# Designing a minibinder against a phage-related protein from Hyphomicrobiales

Target sequence: MLKIAHLLKIIDAYRIATGLTDSSVSTYVFNSGKRICNLRKGRGIEVKTFNHAFYWFSDHWPEGVQWPSDIPRPSLKEESVPLSTKALKQQHQQPGRVYGTDSRTN

Starting minibinder: MHRKLRRLGRELLGMMQYNPYEPVDFDEEDLRNLLGDHRRFVRRNPKYRDVTEADIDEFLRYMRREIKRKIRRFRRLKAAQ

Co-folded model of the target and the binder:
Amino acid sequence: MLKIAHLLKIIDAYRIATGLTDSSVSTYVFNSGKRICNLRKGRGIEVKTFNHAFYWFSDHWPEGVQWPSDIPRPSLKEESVPLSTKALKQQHQQPGRVYGTDSRTN
Amino acid sequence: MHRKLRRLGRELLGMMQYNPYEPVDFDEEDLRNLLGDHRRFVRRNPKYRDVTEADIDEFLRYMRREIKRKIRRFRRLKAAQ
Repeated sequence: MLKIAHLLKIIDAYRIATGLTDSSVSTYVFNSGKRICNLRKGRGIEVKTFNHAFYWFSDHWPEGVQWPSDIPRPSLKEESVPLSTKALKQQHQQPGRVYGTDSRTN
Repeated sequence: MHRKLRRLGRELLGMMQYNPYEPVDFDEEDLRNLLGDHRRFVRRNPKYRDVTEADIDEFLRYMRREIKRKIRRFRRLKAAQ
């Protein structure tokens, strides 16, 4: 079971690797420049926001930097937002192209 | 704008995606911190040693506009639920 301490460890490793401030990482991950500061102060976080943060760090982890080994790294092949978004874009079609409802593989 | 900085800007802005699970809480202090981090990154990275301070200033003006535009869009998306 993932805890806030695990998220803070991920955040610390990401900041060391990138040189970014808490405010900047907060902005990229949460669209809120003060979320990480508030987490360090012991403020709570909604479960969906918490879970989303782990996917964000996994998806944007710096090359050549080891993910903390004691923390499970989420996989994009699970039920992730990027996969759902990709499927929806295909169904909505791109402007100027005609796709049947059957398949593009034909 | 300098080609390397245009590419960097696209990459950084692409990392900034709407988060549906969190309120949009972003003020001028946060903007200043983010732009400061971008400036330091370019100044310290050898990849950009051919970039002038004028190039960096132009880049940061661009990033300021684009970040503010994205935040306005995120606020609209949040308000629409």

All structures and binding effects here are computed predictions, with no experimental measurements behind them.

## 1. F74Y

The binder's Phe74, in helix 3, rests against target Asn31. Looking at F74Y, the predicted binding verdict is unfavorable. Tyrosine still meets Asn31, but the pose shifts and its hydroxyl finds no partner on the target, so the extra polarity probably buys nothing. Phe74 stays.

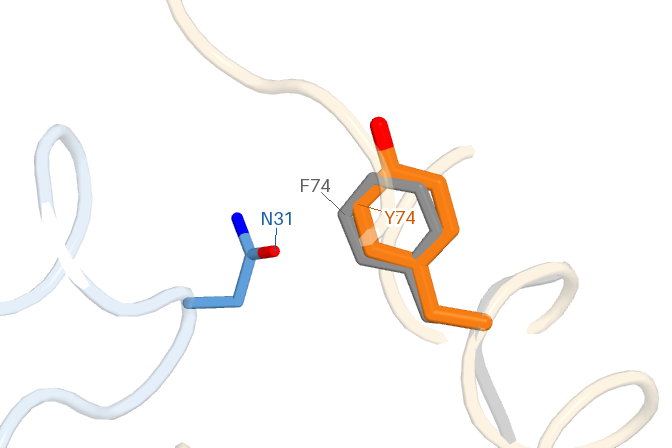
F74Y beside target Asn31, with the old binder laid onto the new pose; old side chains are gray, new ones orange and target residues blue. Throughout, dashed lines are the polar contacts of just the one model drawn; the text counts only contacts that most of the models share.

## 2. L12F/E22D/D37E

Leu12, in helix 1, grazes target Tyr28. Loop residue Glu22 lies against target Phe30 and Thr49 and forms a salt bridge with Arg35. Asp37, in helix 2, touches target Leu20 and hydrogen-bonds to Thr21 and Ser24.

In this variant, predicted recognition of the target is much poorer, so it is dropped. The pose shifts, Phe12 adds nothing, and Asp22 keeps the salt bridge but leaves Phe30. Glu37 loses the hydrogen bonds, perhaps because its longer chain overshoots, though the mutations cannot be separated.

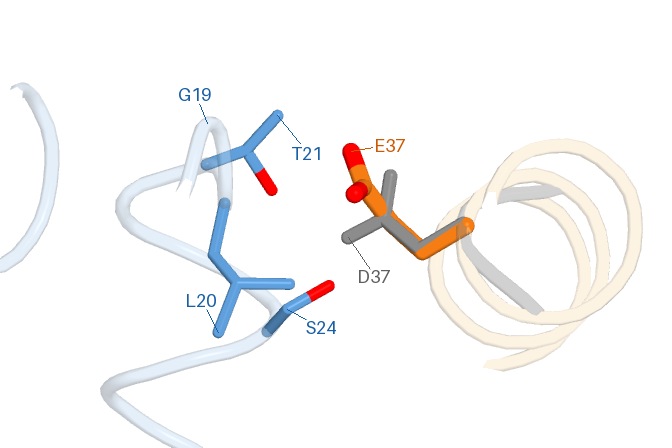
D37E near target Leu20, Thr21 and Ser24, with the poses superposed.

## 3. Y18L/E22Y/F26R

These mutations lie in the binder's loop, where Tyr18 brushes target Asn31, Glu22 pairs with Arg35, and Phe26 leans on Thr27. Against the starting design, they sharply lower predicted affinity and are discarded.

Leu18 remains peripheral and Tyr22 hydrogen-bonds to target Arg35, but Arg26 finds no stable contact. Binder Asn19 also loses its hydrogen bonds to target Val29 and His52, suggesting a disturbed loop.

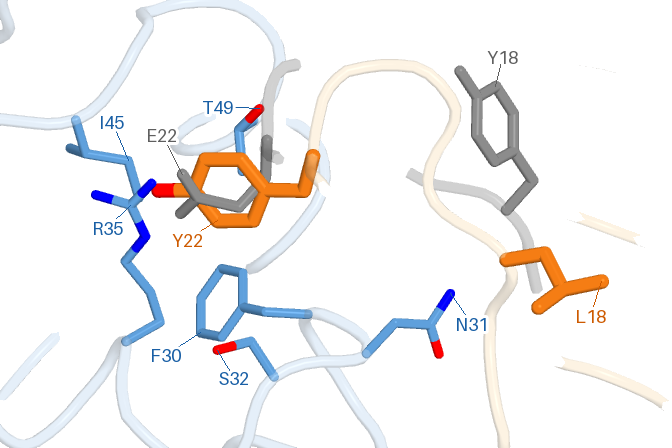
E22Y and Y18L near target Phe30, Asn31, Arg35 and Thr49.

## 4. M15Q

Met15, in helix 1, sits against the target's aromatic Tyr28, Trp56 and His60. For M15Q, the computed verdict is neutral, and methionine stays. Glutamine, of similar length but more polar, gives up Trp56. In the shifted pose, binder Leu12 reaches target Val98 and Tyr99, which may compensate.

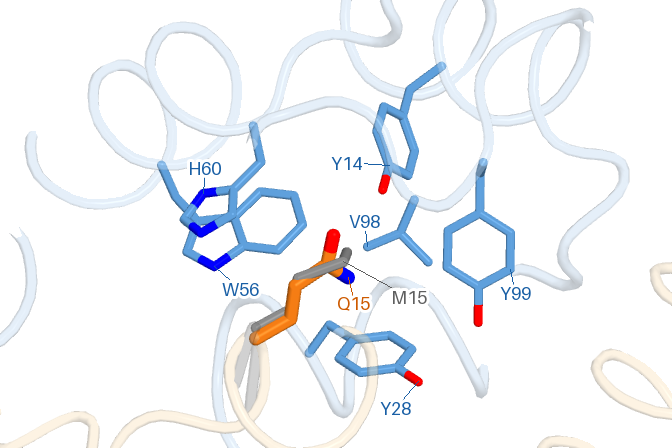
M15Q near target Tyr28, Trp56 and His60, with the poses superposed.

## 5. M16Q/P23H/L34A

In the loop, Met16 touches target Tyr28, while Pro23 skims Phe30, Asn31 and Ser32. Leu34, in helix 2, covers target Ser24 and Tyr28. Modelled recognition is far poorer in this variant, which is set aside.

Gln16 and His23 roughly preserve the old contacts, but Ala34 is too short to reach Tyr28. That lost packing plausibly contributes, as may the broken hydrogen bond between binder Asn19 and target His52.

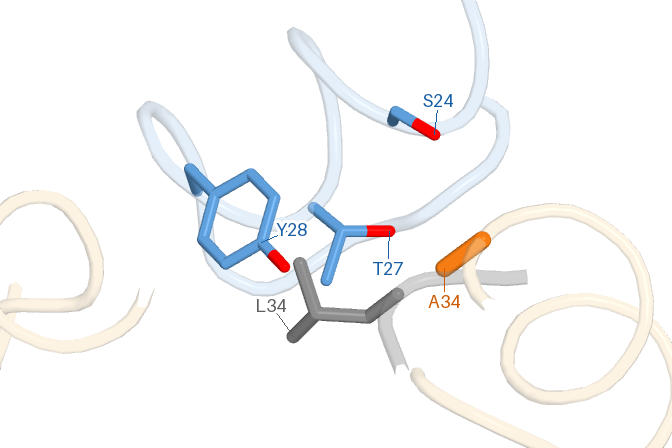
L34A beside target Ser24, Thr27 and Tyr28.

## 6. M16Y

Here only Met16, which lies against target Tyr28, changes. With the starting design still the baseline, M16Y greatly lowers predicted affinity and is not kept. Tyrosine adds contact with target Thr27, yet binder Asn19 again loses its bond to target His52. The rigid ring may displace a loop that flexible methionine leaves undisturbed.

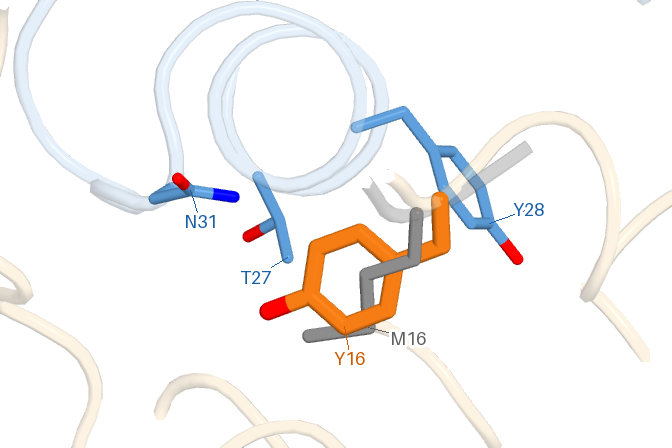
M16Y beside target Thr27, Tyr28 and Asn31.

## 7. M15V/Y21T/D37T

Met15 meets the target's aromatic patch, loop residue Tyr21 lies against target Lys48, Thr49 and His52, and Asp37 bonds to Thr21 and Ser24. The predicted verdict is strongly unfavorable, and the candidate is dropped.

The complex cannot be modelled reliably, so its contacts are unknown. Putting short, branched side chains at these separate anchors may remove too much at once.

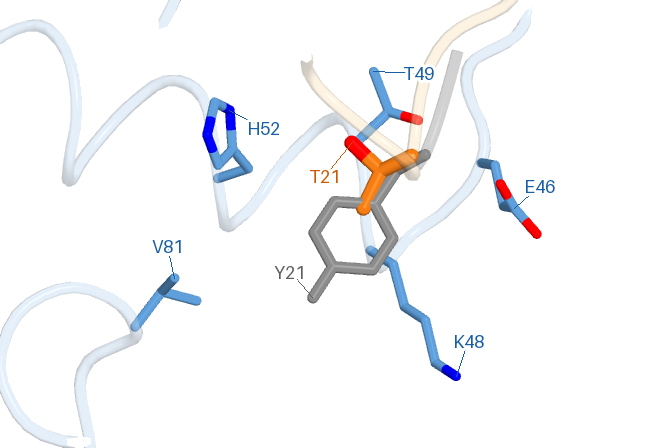
Y21T near target Lys48, Thr49 and His52, with the variant laid onto the earlier pose.

## 8. I71F

Ile71, in helix 3, has no persistent contact with the target. In the I71F variant, predicted recognition is better, making it the best design so far. Phenylalanine reaches target Thr27 and Asn31, probably spanning a gap that isoleucine could not. As the only mutation, it earns the credit.

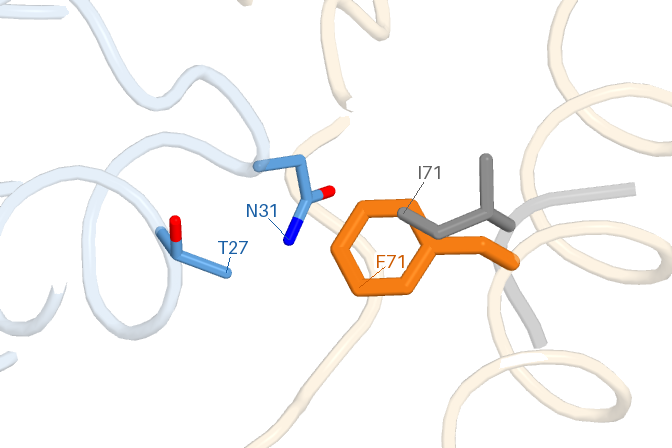
I71F beside target Thr27 and Asn31.

## 9. L34V/F41Y/F74V

Leu34 covers target Ser24 and Tyr28, Phe41 in helix 2 grazes target Thr18, and Phe74 meets Asn31. Relative to the I71F design, these mutations lower expected affinity substantially and are left behind.

The pose shifts, Val34 trades target Tyr28 for Thr27, Tyr41 merely brushes Tyr99, and Val74 loses Asn31. Both valines seem too small to replace the original packing.

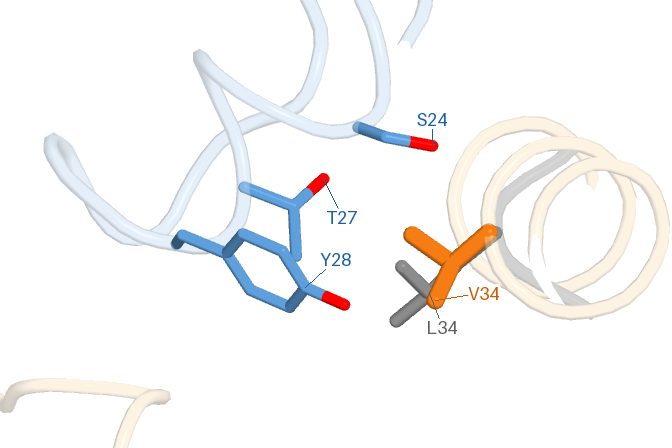
L34V near target Ser24, Thr27 and Tyr28, with the poses superposed.

## 10. Q17E/V24I/A54D

In the loop, Gln17 hydrogen-bonds through its backbone to target Asn31, which Val24 only just reaches. Ala54, in helix 3, has no lasting target contact. The computed verdict is favorable, and all three mutations join I71F in the best design so far.

Ile24 now packs against Asn31, and binder Leu8 and Leu12 engage target Val98. Glu17 keeps the backbone bond despite approaching the like-charged target Asp59, while Asp54 stays off the interface. Added packing is a plausible explanation, but no mutation is isolated.

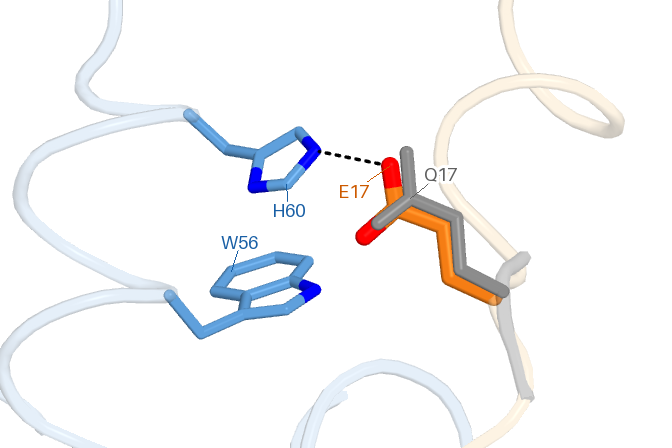
Q17E with target Trp56 and His60, with the poses superposed.

## 11. E22H/K47Q/F74E

Glu22 pairs with target Arg35 and contacts Phe30 and Thr49. Loop residue Lys47 grazes target Asn106, and Phe74 rests on Asn31. Predicted recognition is much poorer in this variant, and it is discarded.

His22 hydrogen-bonds to target Phe30 and Arg35, but Gln47 and Glu74 make no sustained contact. Binder Glu17 also loses its bond to Asn31, so weakened support around that target residue may contribute.

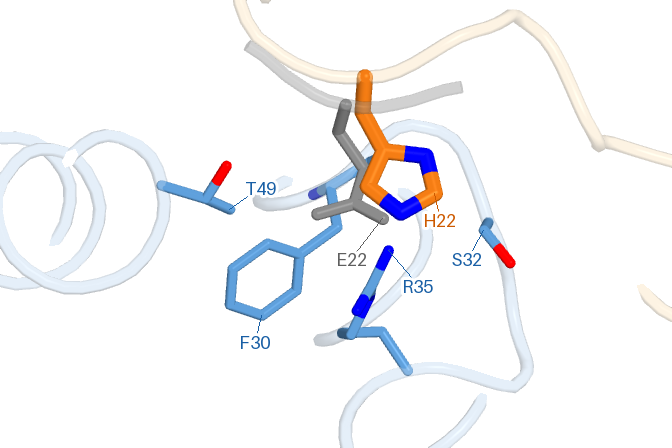
E22H among target Phe30, Ser32, Arg35 and Thr49.

## 12. L12K/D30A/H38R

Leu12 now lies against target Val98 and Tyr99. In helix 2, Asp30 bonds to target Ser23, touches Gly33 and pairs with Lys34, while His38 hydrogen-bonds to Tyr28. Compared with the best design so far, this candidate has far lower predicted affinity and is not retained.

All the replacements merely skim the target. Lysine probably suits the hydrophobic patch poorly, alanine cannot form a salt bridge, and arginine fails to reproduce histidine's bond.

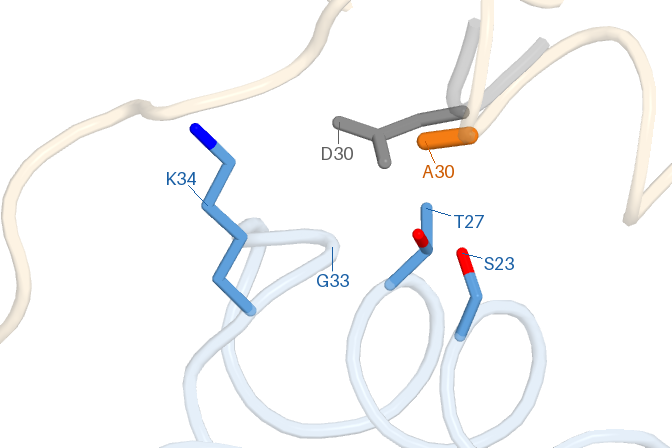
D30A near target Ser23, Thr27, Gly33 and Lys34.

## 13. D25E

The loop's Asp25 touches target Ser32 and makes backbone-to-backbone hydrogen bonds with Asn31 and Gly33. Looking at D25E, the predicted verdict is neutral, so aspartate stays. Glu25 preserves these bonds, and it and binder Pro23 add backbone bonds to Ser32. Recognition here appears to depend mainly on the backbone, leaving room for a longer side chain.

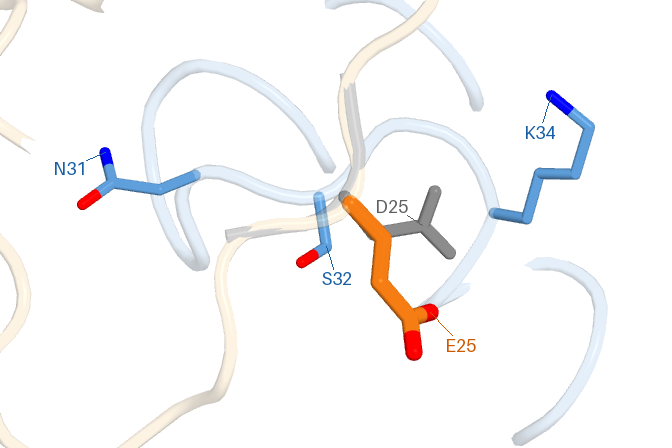
D25E beside target Asn31, Ser32 and Lys34.

## 14. H38M

His38 hydrogen-bonds to target Tyr28. In the H38M variant, modelled recognition is poorer, and histidine is retained. Methionine loses that bond and hardly reaches the ring, while helix 1 loses packing on target Val98 and His60. The polar contact may help seat this whole region.

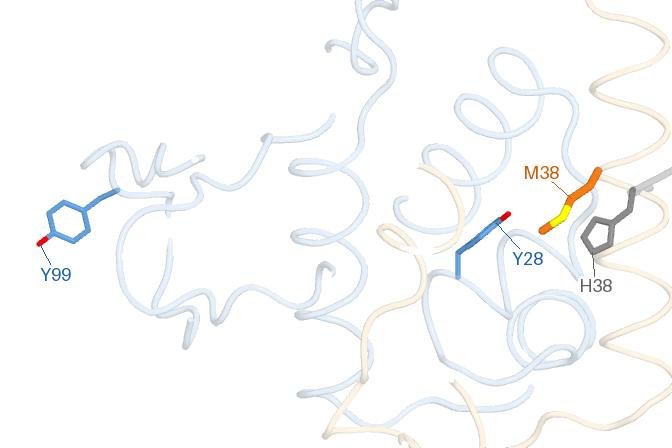
H38M near target Tyr28 and Tyr99.

## 15. L8E/E22L/F26I

Leu8, in helix 1, touches target Val98, Glu22 pairs with target Arg35, and Phe26 leans on Thr27. Against the best design so far, these mutations sharply lower computed affinity and are dropped.

Leu22 and Ile26 retain packing, though the salt bridge goes, as does binder Tyr21's backbone bond to target Thr49. Both Glu8 and binder Leu12 leave Val98, suggesting that charge is unwelcome on that hydrophobic surface.

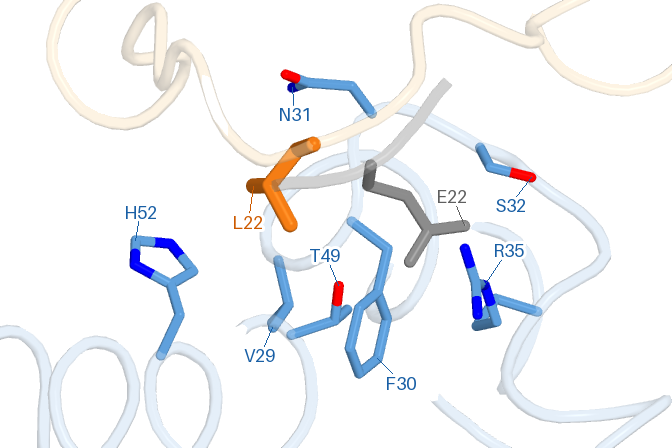
E22L near target Phe30, Arg35 and Thr49.

## 16. M15E/Y21N/D30S

Met15 contacts target Tyr28, Trp56 and His60, Tyr21 covers target Lys48, Thr49 and His52, and Asp30 pairs with Lys34. The predicted verdict is heavily unfavorable, and none of the mutations is kept.

Glu15 loses Trp56, Asn21 keeps its backbone bond to Thr49 but leaves His52, and Ser30 forfeits the salt bridge. Since M15Q lost Trp56 without a net cost, the added charge or the other mutations likely matter more.

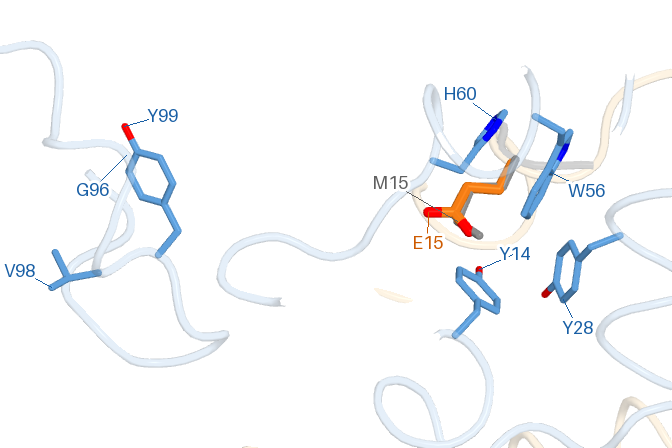
M15E near target Tyr28, Trp56 and His60.

## 17. E22A/D27N/F41N

The loop's Glu22 and Asp27 form salt bridges with target Arg35 and Lys34, respectively, and Phe41 rests on target Tyr99. In this variant, predicted recognition is better, and all three mutations are carried forward.

Ala22 and Asn27 give up their salt bridges, but Asn41 hydrogen-bonds to the backbone of target Thr18 and contacts Gly19 and Tyr99. Binder Leu12 gains a backbone bond to target Tyr28, as do Pro23 and Asp25 to Ser32. These gains may outweigh the lost charge pairs, although individual contributions are unresolved.

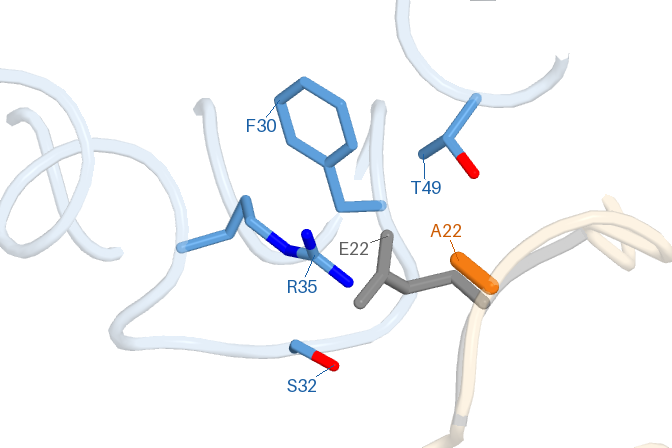
E22A near target Phe30, Ser32, Arg35 and Thr49.

## What the predictions favor

The best design overall carries Q17E/E22A/V24I/D27N/F41N/A54D/I71F. It has a confidently modelled interface and is predicted to bind far better than the start.

Final sequence: MHRKLRRLGRELLGMMEYNPYAPIDFNEEDLRNLLGDHRRNVRRNPKYRDVTEDDIDEFLRYMRREIKRKFRRFRRLKAAQ

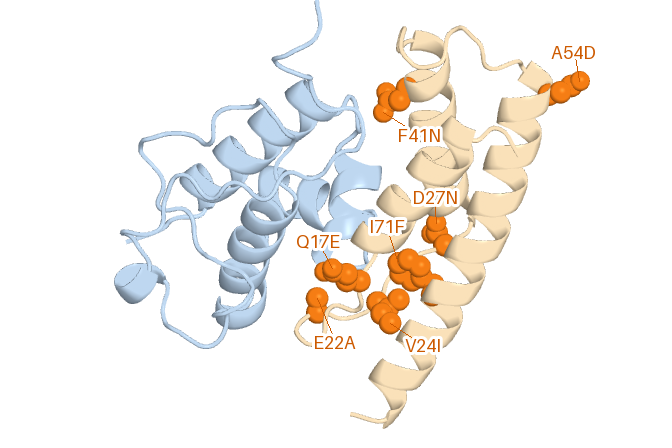
The final complex, with the target pale blue, the binder pale orange and side chains that differ from the start as orange spheres.

The predictions favor hydrophobic side chains at binder positions 8, 12, 15 and 34, covering the target surface around Tyr28, Trp56, Val98 and Tyr99, although glutamine is tolerated at 15. Phenylalanines at 71 and 74 suit target Asn31. The binder's loop does best with flexible Met16, aromatic Tyr21, Asn19 bonded to target His52, and its backbone paired with target Asn31 to Gly33.

Helix 2 supplies well-placed polar groups: Asp30 for target Lys34, Asp37 for Thr21 and Ser24, His38 for Tyr28, and Asn41 for the Thr18 backbone. The salt bridges from binder positions 22 and 27 appear dispensable, at least alongside Asn41.

Tyrosine at 16 or 74 and methionine at 38 are each disfavored on their own. With less certainty, because the mutations came in groups, the predictions also argue against charging the hydrophobic face of helix 1, shrinking Tyr21 or Leu34, and replacing Asp30 or Asp37.